Engineer: The target is the polymerase nucleotidyl transferase domain-containing protein from Aminivibrio: MTAQRPVEDKKTIFATLETVRNDLSTLGVVSIGLFGSFARGEQNDESDVDLLVEFEEEKRTFDNFMDLAFLLESLFGRKVEIITPEAMSPYILPTVLKEVELFHVAA

The starting minibinder is: EERRRRRFFSRATIEQMFDLLIDYLLERIDEDPSLLDYLAAAKRVRERFRRGELDAEEAIDFIRSVYRELR

Co-folded model of the target and the binder:
């Protein structure tokens, strides 16, 4: 594969996730929610890609999380925040849920 | 690409990587007591990272090396 240029907007992020839908399914990913500056259209050259990731319960393992993290880092060419709902602060989660845009892996 | 590669994971993601690594080791320590050294190291390195004694790249390098060793 060629070197990945940094993703510039949410349209590119969702298009990229579509290309690896089967890989995401194999890792047990149920959904990926985009939040933060990219979800709001406020991103700049320093912005992280902020992702709320839901795994199937039995698939939220060290191996699958690491494999997902390395996959997304290679695809987006930016600093990535990958966090699961159970690890997110209960004080922050409601705000995130108001702006999140979801990519659903399974039909 | 090598030493010049910038890190691409947030602090929150690295914290999750540590938590999951420690859970992985704890689940298997009874079957393989040699993992005790990895468990002790992971807890120690996580604490140093939390205290700001390690940066993100150093933390990721540790986690990656353990991940490769255990596979």
């Amino acid at each position: 594969m060629t070197a990945q240029r940094p993703v510039e907007d949410k349209k590119t992020i969702f298009a990229t996730l579509e290309t690896v839908r089967n890989d995401l399914s194999t890792l047990g990913v149920v959904s990926i929610g985009l939040f933060g500056s990219f979800a709001r259209g406020e991103q700049n050259d320093e912005s992280d890609v902020d992702l709320l990731v839901e795994f199937e319960e039995e698939k939220r393992t060290f191996d699958n999380f690491m494999d997902l993290a390395f996959l997304l880092e290679s695809l987006f060419g930016r600093k990535v925040e990958i966090i699961t709902p159970e690890a997110m602060s209960p004080y922050i989660l409601p705000t995130v849920l108001k702006e999140v845009e979801l990519f659903h892996v399974a039909a | 690409e090598e030493r010049r590669r910038r890190r691409f994971f947030s602090r929150a993601t690295i914290e999750q990587m540590f938590d999951l690594l420690i859970d992985y080791l704890l689940e298997r320590i009874d079957e393989d007591p040699s993992l005790l050294d990895y468990l002790a190291a992971a807890k120690r390195v996580r604490e140093r990272f939390r205290r700001g004694e390690l940066d993100a790249e150093e933390a990721i390098d540790f986690i990656r090396s353990v991940y490769r060793e255990l596979r």

Analyst: All structures and effects on binding here are computed by a prediction model, not measured.

Engineer: The first trial is Q16I/L21F/Y24R/R71H. Binder Q16 touches target F65 and hydrogen-bonds to target T84, L21 and Y24 rest against target F62, and R71 grazes target D67. What happens?

Analyst: Computed binding goes down sharply, and the binder cannot be placed reliably. Lost hydrogen bonds or disturbed packing could be responsible, but no edit is isolated.

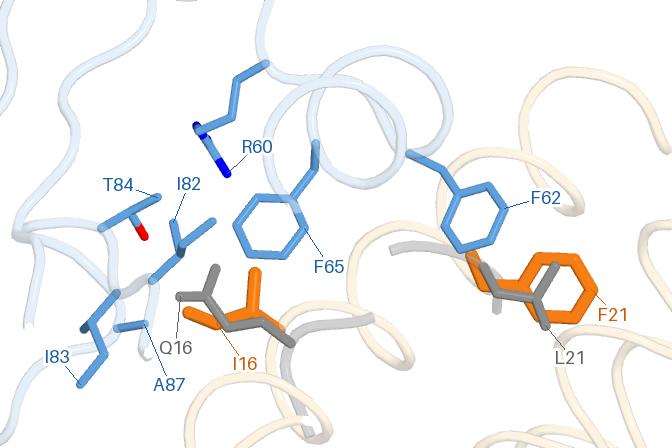
Q16I/L21F near target F62, F65 and T84, with old side chains gray, new ones orange and target residues blue. Here and below, any dashes link polar atoms that lie close in one sampled model; the text follows the consensus of the predictions, so the two can differ.

Engineer: What about L20F? That first-helix leucine contacts target F62 and F65.

Analyst: It is predicted to improve binding and becomes the baseline. Phenylalanine keeps both contacts and reaches target loop residues R60 and T61, plausibly covering more surface in this design.

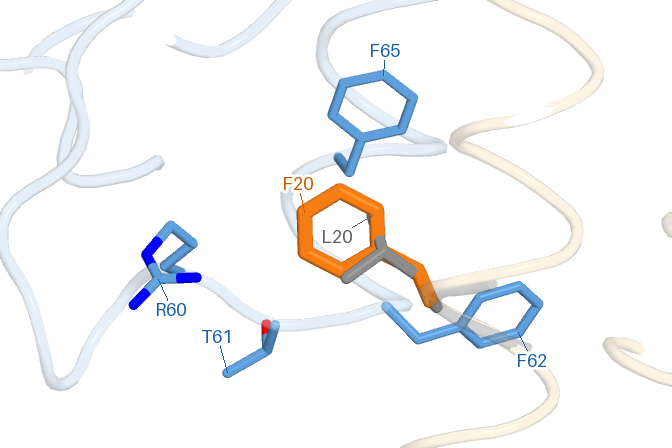
L20F beside target R60, T61, F62 and F65.

Engineer: And F20N/L21H, replacing that ring and the neighboring leucine on target F62?

Analyst: Predicted affinity is far lower, with no dependable bound arrangement. Polar side chains probably suit this aromatic patch poorly.

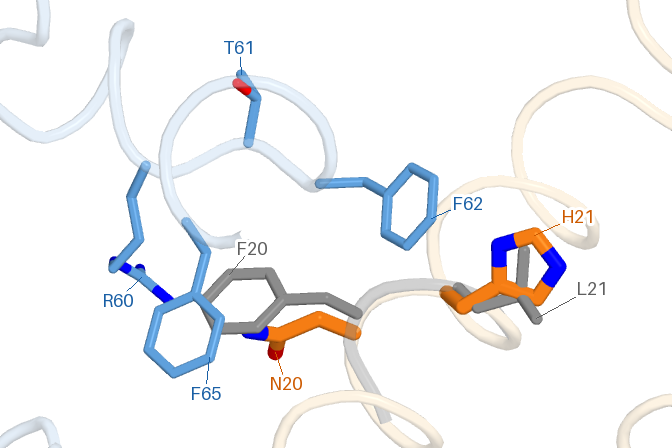
F20N/L21H overlaid on the baseline pose, near target F62 and F65.

Engineer: F20Q changes only the ring lying against target R60, T61, F62 and F65. How does it fare?

Analyst: It is computed to be unfavorable. Glutamine retains only the target's two phenylalanines, and burying its amide there likely costs favorable interactions with water.

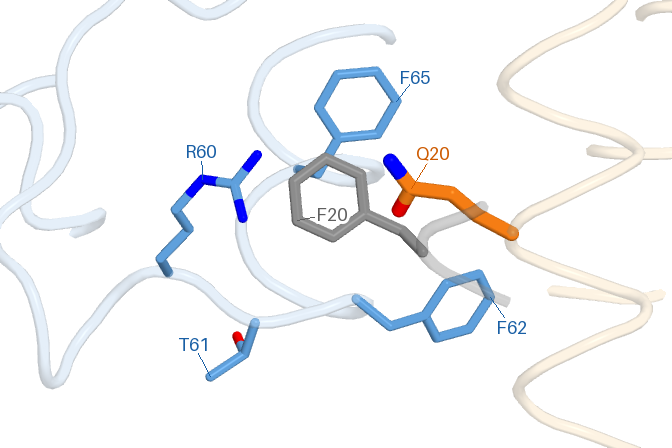
F20Q beside target R60, T61, F62 and F65.

Engineer: Next is A12R/Y67R. Binder A12 touches target I83, while Y67, in the binder's third helix, meets target F62 and D63.

Analyst: Computed binding goes up greatly, and both edits enter the baseline. R12 forms a salt bridge with target E81, and R67 with target D63 and D67. Matching these acids probably helps, though the two contributions cannot be separated here.

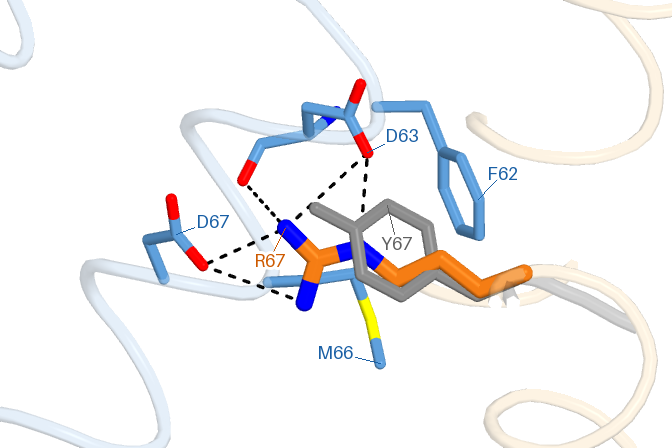
Y67R among target F62, D63, M66 and D67.

Engineer: What of F8L/Q16L/E27R/R64V? Binder loop residue F8 touches target E73 and pairs backbones with target V80. Q16 contacts target F65, I83 and A87 and hydrogen-bonds to T84. Binder E27 has no stable contact, and R64 leans on target F70.

Analyst: Predicted affinity is higher, so all four carry forward. L8 keeps the pairing, touches target R78 and hydrogen-bonds through its backbone to target E73. L16 gives up the hydrogen bonds but keeps its nonpolar neighbors, V64 still meets target F70, and R27 stays uninvolved. Better hydrophobic matching may explain the combined gain.

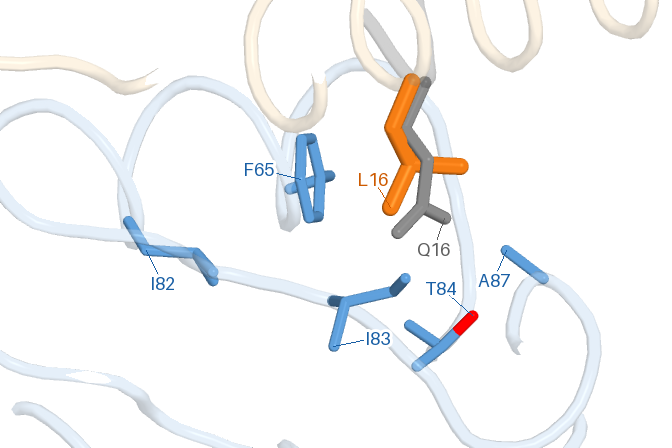
Q16L near target F65, I83, T84 and A87.

Engineer: L8V/L16K replaces the leucine paired with target V80 and the one against target F65, I83 and A87. The result?

Analyst: The pair is predicted to be strongly deleterious. V8 loses the backbone pairing. K16 gains a hydrogen bond to target T84 and a salt bridge with target E86, but leaves I83 and A87. The new polar contacts apparently cannot offset those losses.

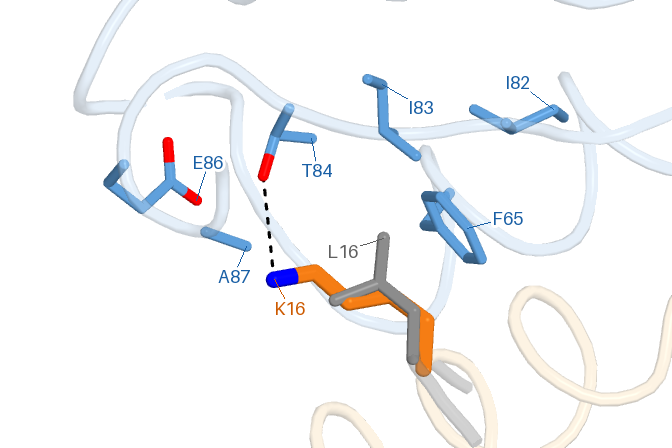
L16K near target F65, I83, T84, E86 and A87.

Engineer: How about R7Y/S10T in the binder's loop? R7 forms a salt bridge with target E73, and S10 hydrogen-bonds to target V80 and E81.

Analyst: Computed binding is about level, so the baseline stays. Y7 meets target F70, while T10 keeps the hydrogen bonds and adds contact with target D48 and K79. Binder R5 takes over the salt bridge, perhaps compensating.

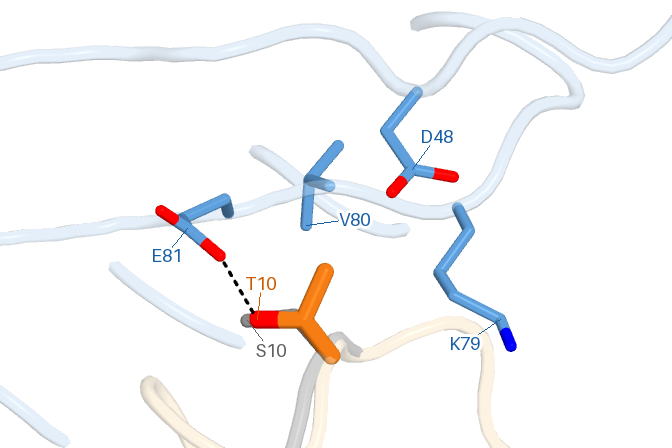
S10T beside target D48, K79, V80 and E81.

Engineer: And R12Q? The arginine touches target I83 and pairs with the charge of target E81.

Analyst: It is predicted to be neutral, although glutamine only brushes target E81. That salt bridge seems dispensable, hinting that Y67R mattered more in the earlier pair.

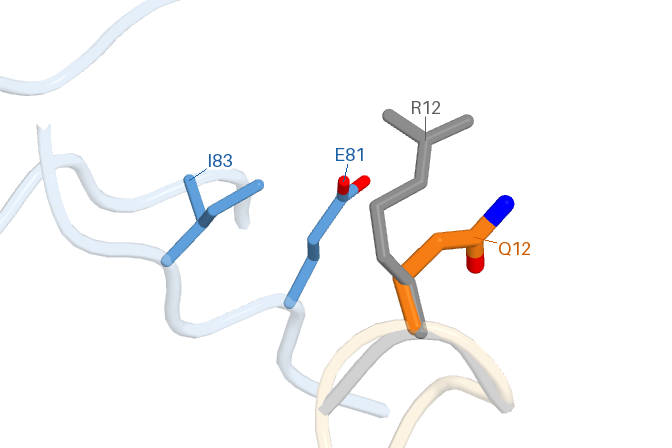
R12Q beside target E81 and I83.

Engineer: R7L/L16M alters the arginine bridging to target E73 and the leucine on target F65, I83 and A87. What follows?

Analyst: Predicted affinity hardly moves. M16 preserves those contacts, suggesting that another nonpolar chain can serve. L7 makes little contact, and binder R5 again pairs with target E73.

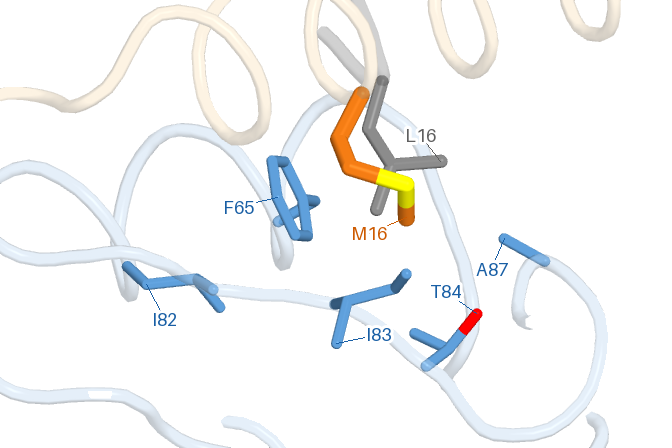
L16M near target F65, I83, T84 and A87.

Engineer: Now R6Y/L8I/F20L/R67K. Binder R6 grazes target E73, L8 pairs with target V80, F20 spans target R60, T61, F62, F65 and T84, and R67 bridges target D63 and D67.

Analyst: Together they are predicted to impair binding. Y6 remains peripheral. I8 keeps the pairing but loses the hydrogen bond to target E73, and L20 reaches only target F62 and F65. K67 retains both salt bridges without the hydrogen bond to target D63's backbone. Several small losses may add up.

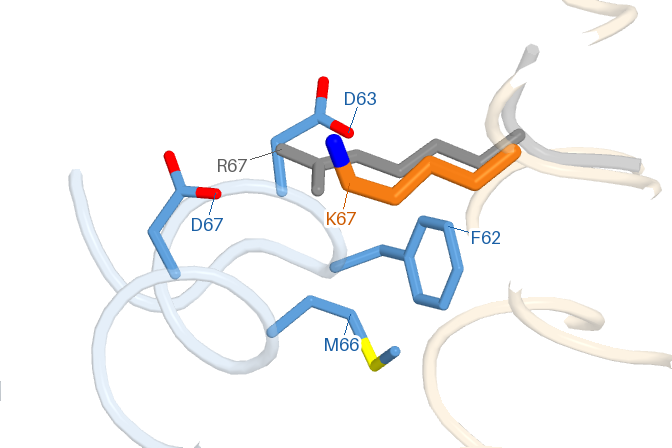
R67K among target F62, D63, M66 and D67.

Engineer: What does F9V/R67D do? Binder F9 nestles among target A69, F70, E73, V80 and I82, while R67 faces the two target aspartates.

Analyst: Computed binding goes down steeply, leaving no trustworthy pose. Aspartate would likely repel those acids, and valine may underfill the ring's space. Either or both could be responsible.

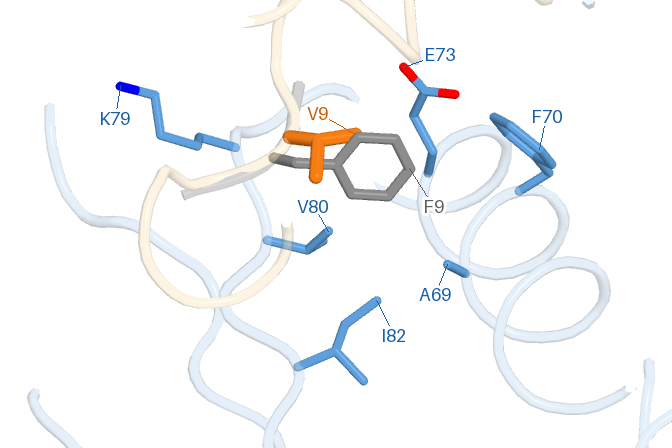
F9V overlaid on the baseline pose, near target A69, F70, E73, V80 and I82.

Engineer: And R12L/L21I? Binder R12 contacts target E81 and I83, and L21 touches target F62.

Analyst: Predicted affinity is essentially unchanged. L12 rests against target E81 without a salt bridge, and I21 still meets target F62. Both positions appear to allow some variation.

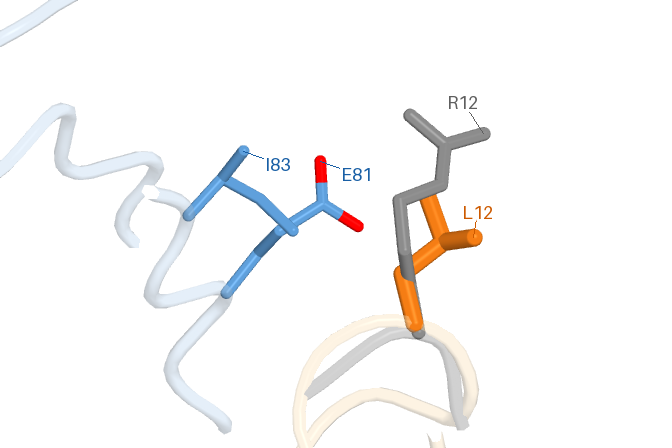
R12L beside target E81 and I83.

Engineer: F20L/I60L changes the ring covering the patch around target F62 and a third-helix isoleucine on target F70. How does that compare?

Analyst: The pair is computed to be neutral. L60 keeps its contact, while L20 touches only target F62 and F65. The ring's earlier advantage may depend on the surrounding design, or I60L may compensate; the contacts don't settle it.

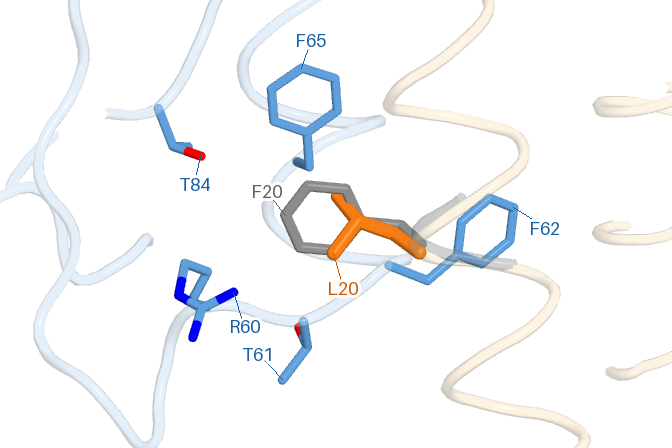
F20L near target R60, T61, F62, F65 and T84.

Engineer: Consider R6E/F9L/S10T/L35Y. Binder R6 skims target E73, F9 sits between the target's helix and strand, S10 bonds to target V80 and E81, and L35 has no lasting contact.

Analyst: Computed binding holds roughly steady. L9 keeps target A69, F70 and E73 but loses V80 and I82. T10 again adds target D48 and K79, possibly offsetting that. Binder E6 and Y35 make no stable contact.

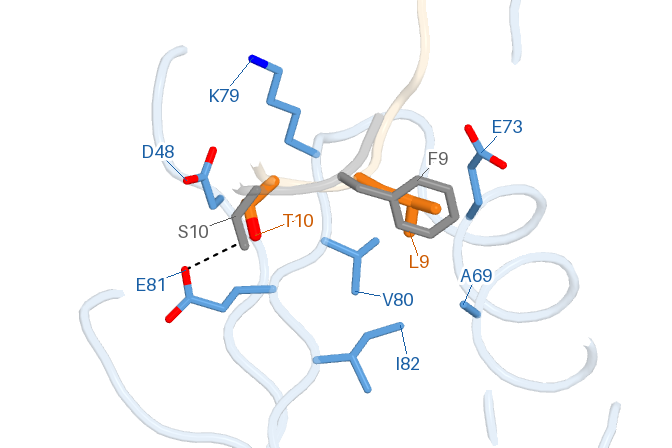
F9L/S10T near target D48, A69, E73, K79, V80, E81 and I82.

Engineer: What about F20I alone, replacing the ring on target R60, T61, F62, F65 and T84?

Analyst: It is predicted to be neutral, so the baseline stands. Isoleucine touches only target F62 and F65, as glutamine did, suggesting that nonpolar character matters more here than reach.

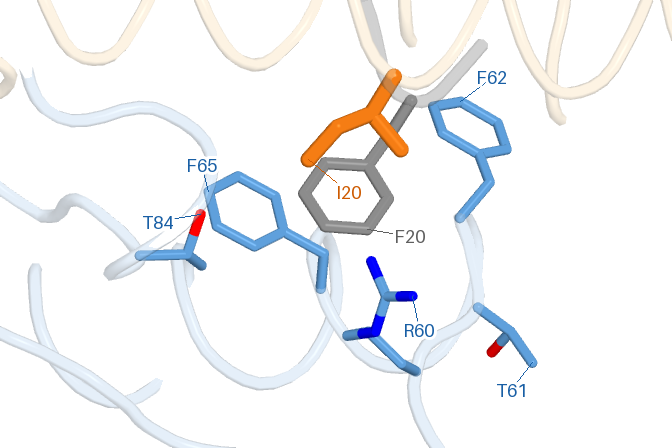
F20I near target R60, T61, F62, F65 and T84.

Engineer: Which design is best overall?

Analyst: The one carrying F8L/A12R/Q16L/L20F/E27R/R64V/Y67R, with a confidently modelled interface and predicted binding far above the start: EERRRRRLFSRRTIELMFDFLIDYLLRRIDEDPSLLDYLAAAKRVRERFRRGELDAEEAIDFIVSVRRELR

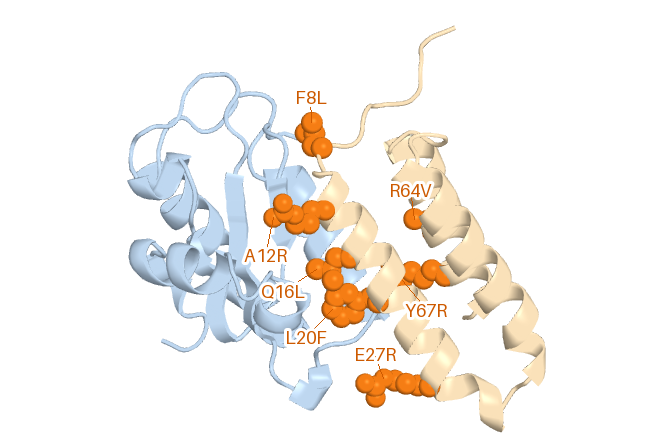
The final complex, with the target pale blue, the binder pale orange and changed side chains as orange spheres.

Engineer: So what does this target want from a binder?

Analyst: The predictions favor nonpolar coverage of target F62, F65, M66 and F70, supplied by binder positions 9, 16, 17, 20, 21, 24, 60, 63 and 64. Leucine or methionine suits 16, and phenylalanine or isoleucine suits 20. They also favor backbone pairing from binder 8 and 10 to target V80, with leucine at 8 and serine or threonine at 10, plus arginine at binder 67 facing target D63 and D67. The salt bridges from binder 7 and 12 look replaceable.

They argue against polar residues at binder 20. Valine at 8 or 9, lysine at 16, histidine at 21, arginine at 24 and aspartate at 67 also deserve caution, though that evidence comes only from combined edits.